# Review of minibinder variants against a DsrE family protein

Target, a DsrE family protein: MEHHAGKKLVVLWTSGEKITAMNMVMLYCLNSKLKGWWDEVTLLVWGASTGLLAEDGEIQTYLSTLQEAGVEVIACKKCAENLGAAEKLENLGVKVFYTGQYLTEKIQSGHKILSV

Starting binder: ETALQEAQILQRISEAVVAFDGEASLKDLRIFIRVWRKAKRRFEAGGDTEAAALMQELIDASLREYRRKSQ

All structures and effects described here were computed, and none was confirmed by experiment.

Step 1. F20M was predicted to be neutral, and the starting design remained the current lead. In the binder's first helix, Phe20 had rested against target Lys35 and Trp37, while Met20 met target Asn31 and Trp37. One nonpolar side chain apparently served about as well as the other.

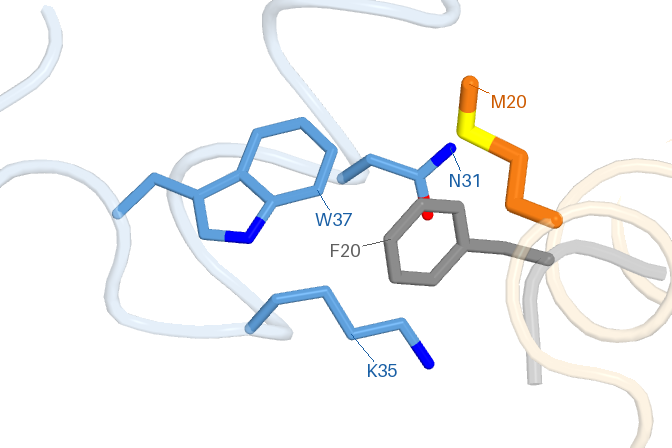
F20M with target Asn31, Lys35 and Trp37, showing the old side chain in gray, the new one in orange and the target's residues in blue. The close-ups each come from a single predicted structure, whose polar contacts are dashed; the discussion ignores those that don't recur across predictions.

Step 2. I31F was far superior by the score and became the current lead. Ile31, in the binder's second helix, had reached only target Glu68 and Ala69. Phe31 kept both and added target Leu30, Leu34 and Thr65, suggesting that the ring filled a largely nonpolar space that isoleucine could not span. Elsewhere, binder Ile13 gained target Thr65 and binder Lys27 hydrogen-bonded to the backbone of target Leu34, although binder Val17 lost touch with that leucine.

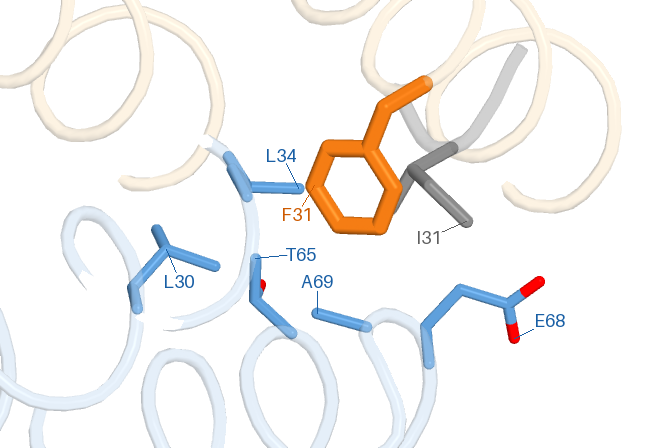
I31F with target Leu30, Leu34, Thr65, Glu68 and Ala69.

Step 3. F20E was predicted to be beneficial, making I31F+F20E the current lead. Binder Phe20 had by then lain against target Asn31 and Trp37, whereas Glu20 lay against target Lys35 and Trp37. An acid plausibly suited the nearby lysine, though no salt bridge appeared. The gain may also have been indirect: binder Val17 and Phe32 both picked up target Leu34, and the Val17 backbone formed a hydrogen bond to target Lys35.

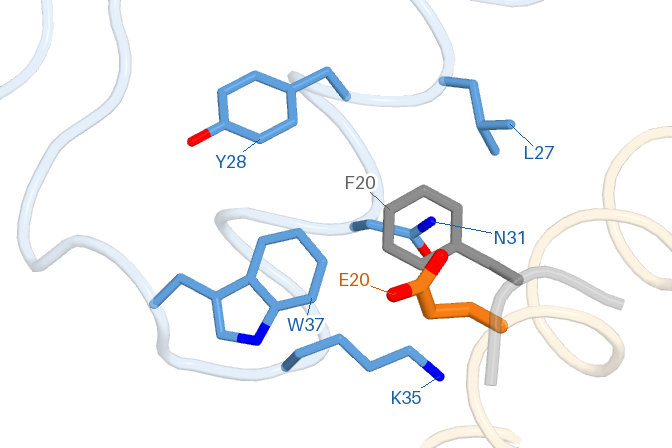
F20E with target Leu27, Tyr28, Asn31, Lys35 and Trp37.

Step 4. I13M was far inferior to the current lead by the score. Met13, in the binder's first helix, touched target Tyr62 and Thr65 just as Ile13 had, so the contacts did not explain the drop. The branched, less flexible isoleucine may simply have fitted more closely.

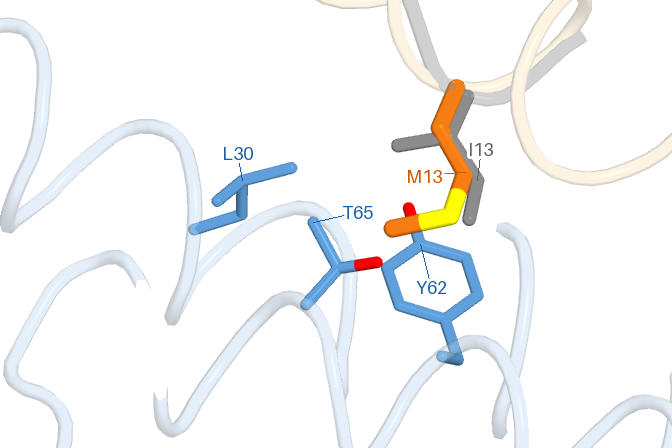
I13M with target Leu30, Tyr62 and Thr65.

Step 5. K38Y was predicted to be deleterious and was not kept. Lys38, in the binder's second helix, had leaned on target Glu68 and formed a salt bridge with it. Tyr38 found no stable contact with the target, so the missing charge pair was the likely cost.

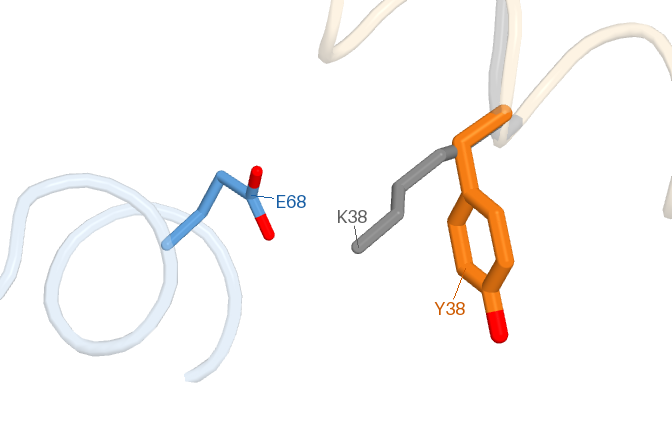
K38Y with target Glu68.

Step 6. By the score, V17D was inferior to the current lead. Val17, in the binder's first helix, had covered target Leu30 and Leu34. Asp17 retained the backbone hydrogen bond to target Lys35 and added a salt bridge to it, but left both leucines. The new charge pair apparently could not repay the lost hydrophobic packing.

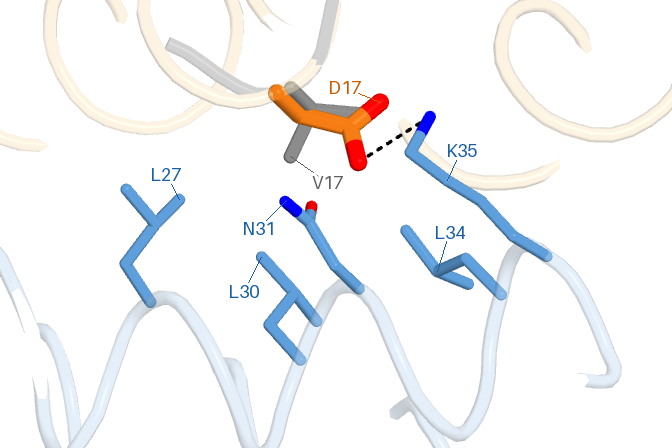
V17D with target Leu27, Leu30, Asn31, Leu34 and Lys35.

Step 7. T2S came out neutral in the prediction, leaving the current lead unchanged. Neither threonine nor serine held a lasting target contact from this loop at the binder's N-terminus, which probably explained why removing a methyl group mattered so little.

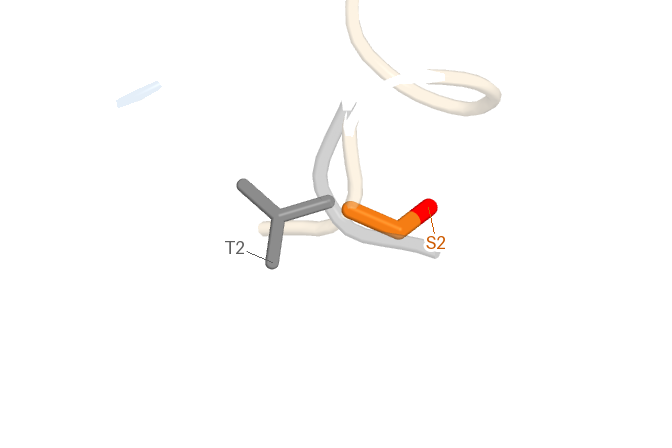
T2S, with no target residue near enough to be drawn.

Step 8. The prediction for D21Q was deleterious. Asp21, in the binder's first helix, had formed a salt bridge with target Lys35, and the uncharged Gln21 touched the lysine without one. Binder Val17 and Glu20 lost their links to that lysine too, suggesting that the aspartate held it in place for its neighbours.

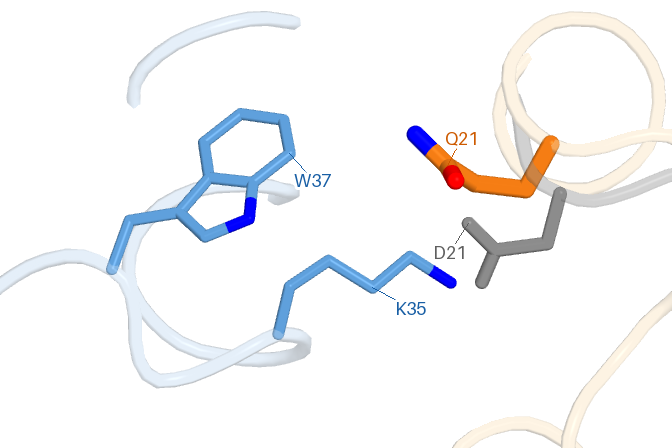
D21Q with target Lys35 and Trp37.

Step 9. F31W was predicted to be strongly deleterious. Binder Trp31 still reached target Leu30, Leu34, Thr65 and Ala69, but gave up target Glu68, and binder Phe32 came away from target Leu34. Together with step 2, this suggested a preferred size, with isoleucine too small for the space and tryptophan too bulky.

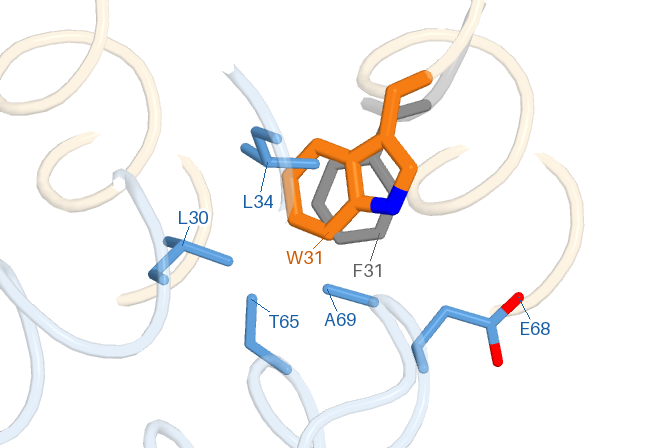
F31W with target Leu30, Leu34, Thr65, Glu68 and Ala69.

Step 10. D21W was inferior by the score, so the binder kept Asp21. The tryptophan lay against target Lys35 and Trp37 but could not form the salt bridge. Binder Glu20 lost both of those residues, and the backbone of binder Val17 lost its hydrogen bond. As with glutamine, removing the acid seemed to unsettle the group around the lysine.

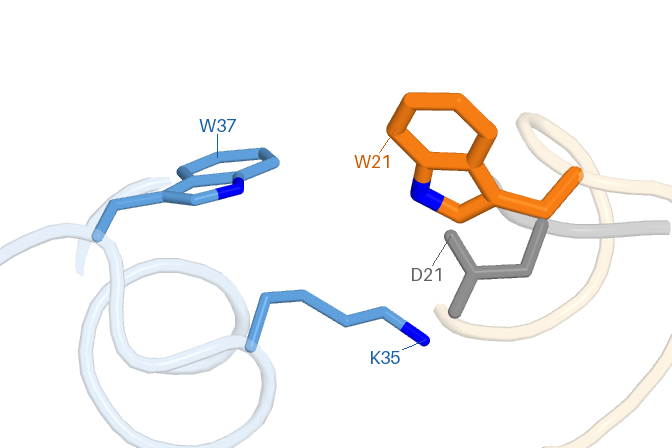
D21W with target Lys35 and Trp37.

Step 11. R34Y was predicted to be deleterious. Arg34, in the binder's second helix, had lain along target Glu68 in a salt bridge, whereas Tyr34 only grazed it. Packing was also lost between binder Lys38 and that glutamate, and between binder Glu20 and target Lys35. Like step 5, this pointed to a preference for positive charge opposite target Glu68.

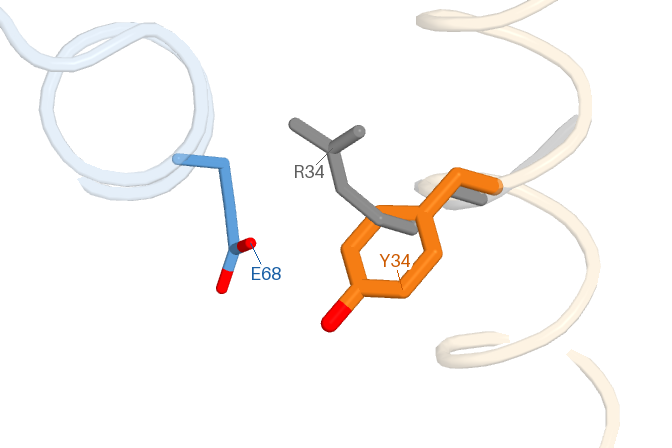
R34Y with target Glu68.

Step 12. I13K ranked far inferior by the score. Binder Ile13 had sat against target Tyr62 and Thr65, but Lys13 could not be placed reliably, so no contacts were available to explain the result. A charge in a closely packed site would generally be costly, and may have been here.

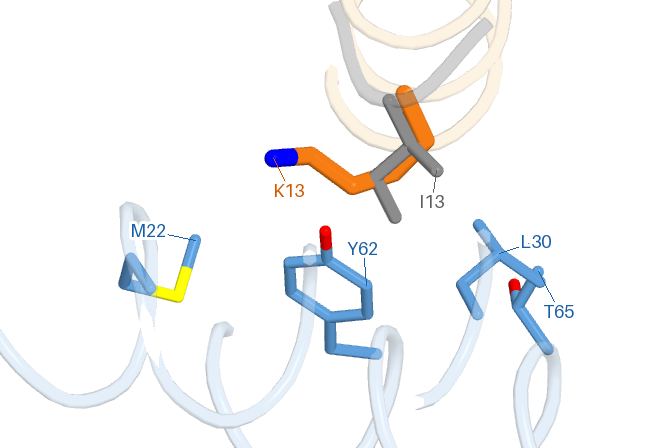
I13K with target Met22, Leu30, Tyr62 and Thr65.

Step 13. For I13Y, the predicted effect was strongly deleterious. Binder Tyr13 kept isoleucine's contacts with target Tyr62 and Thr65, added target Thr61, and hydrogen-bonded to the target backbone at Glu58 and Tyr62. However, binder Ile9 lost target Met22, and binder Glu20 lost target Lys35 and Trp37. The large ring may have made its local contacts at the expense of how the whole first helix was seated.

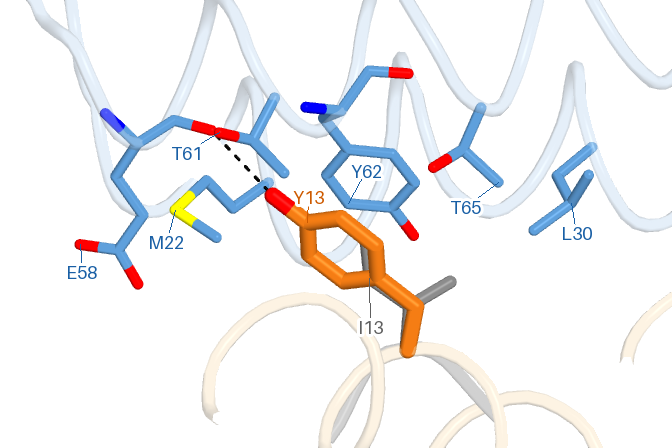
I13Y with target Met22, Leu30, Glu58, Thr61, Tyr62 and Thr65.

Step 14. The score placed F32Y as far inferior to the current lead. Phe32, in the binder's second helix, had pressed against target Leu34, while Tyr32 merely brushed target Leu30 and Leu34. Binder Val17 lost target Leu34 and its hydrogen bond to target Lys35, and binder Ile9 lost target Met22, although binder Glu20 gained a hydrogen bond to target Asn31. The added hydroxyl was probably hard to accommodate beside the leucines.

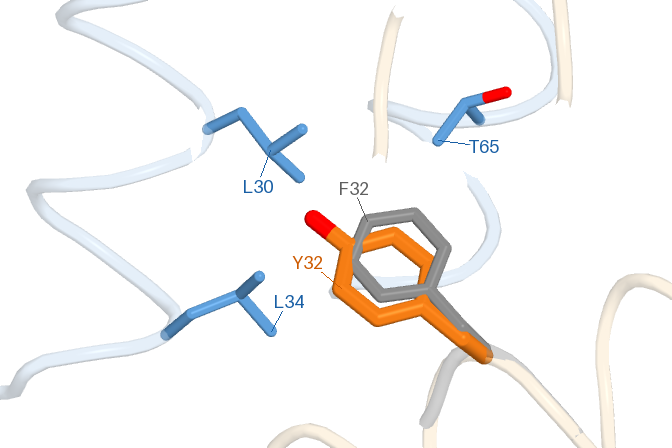
F32Y with target Leu30, Leu34 and Thr65.

Step 15. D28E was superior by the score, and I31F+F20E+D28E became the current lead. Asp28, in the binder's second helix, had offered only a salt bridge to target Lys35. Glu28 preserved it and also settled against target Leu34. The extra methylene apparently supplied packing without sacrificing the charge pair.

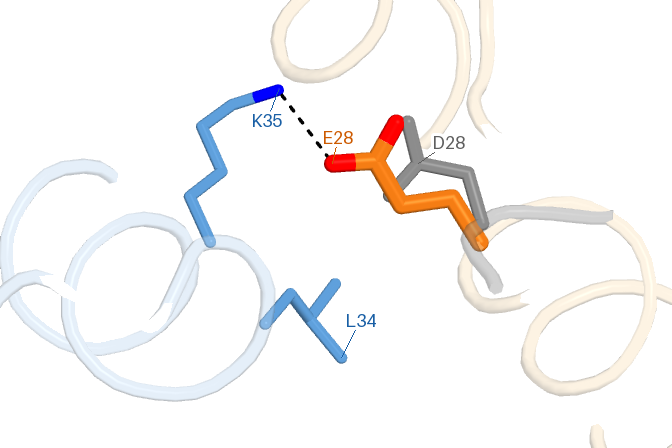
D28E with target Leu34 and Lys35.

Step 16. A16V was predicted to be deleterious and was not carried forward. At this site in the binder's first helix, alanine and valine both touched target Leu27, so the contacts left the result unexplained. Crowding, or valine's weaker tendency to form helices, may have contributed.

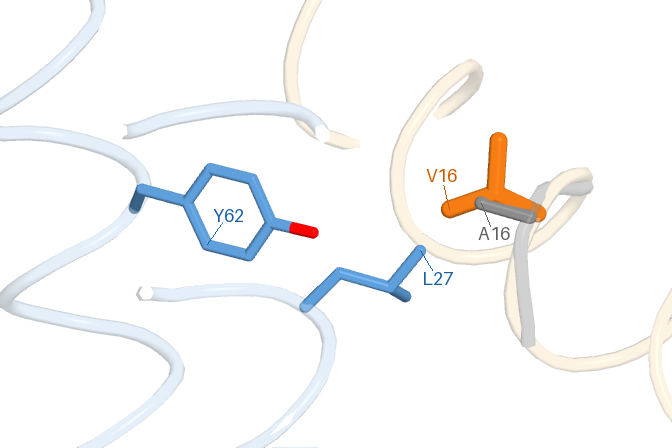
A16V with target Leu27 and Tyr62.

Step 17. E28T was inferior to the current lead by the score. Binder Thr28 lost the glutamate's salt bridge to target Lys35 and scarcely reached target Leu34, while binder Lys27 lost its hydrogen bond to that leucine's backbone. Binder Glu20 traded its packing against the lysine for a salt bridge and hydrogen-bonded to target Asn31, which did not make up the difference. Both charge and reach seemed to matter at position 28.

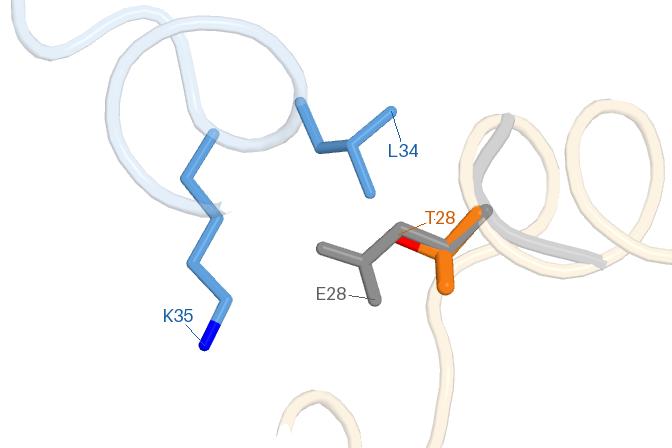
E28T with target Leu34 and Lys35.

The best design overall was I31F+F20E+D28E. It was far superior to the start by the score, and its interface was predicted with confidence.

Final binder: ETALQEAQILQRISEAVVAEDGEASLKELRFFIRVWRKAKRRFEAGGDTEAAALMQELIDASLREYRRKSQ

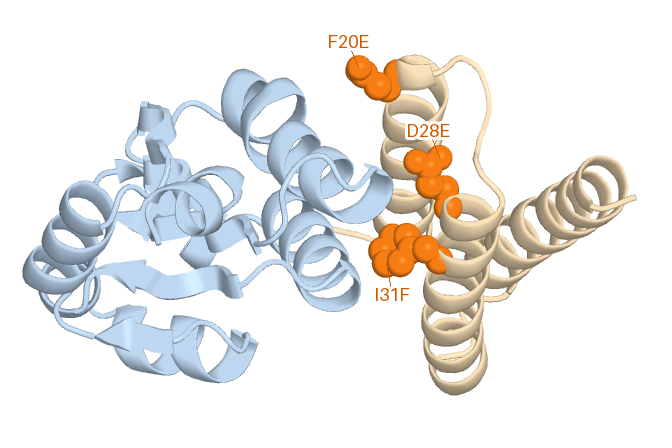
The final complex, with the target in pale blue, the binder in pale orange and the side chains changed by I31F+F20E+D28E as orange spheres.

Against this target, the predictions favored a closely fitted nonpolar centre. Binder Phe31 spanned from target Leu30 and Leu34 to target Thr65, Glu68 and Ala69, with binder Val17 and Phe32 joining it on the leucine patch. Binder Ile13 was preferred against target Tyr62 and Thr65, and the small binder Ala16 against target Leu27. Binder Glu6, Ile9 and Leu10 also met the target around its Thr61, but were never varied.

Around that centre, the predictions favored complementary charges. Target Lys35 was best matched by the binder's acidic Glu20, Asp21 and Glu28, the last long enough to touch target Leu34 as well. Target Glu68 was best matched by the binder's basic Arg34 and Lys38.

The predictions weighed most heavily against methionine, lysine or tyrosine at binder position 13, tryptophan at 31 and tyrosine at 32. They also disfavored aspartate at 17, valine at 16, and every uncharged replacement tried for a salt-bridging residue at 21, 28, 34 or 38, even one that touched more of the target.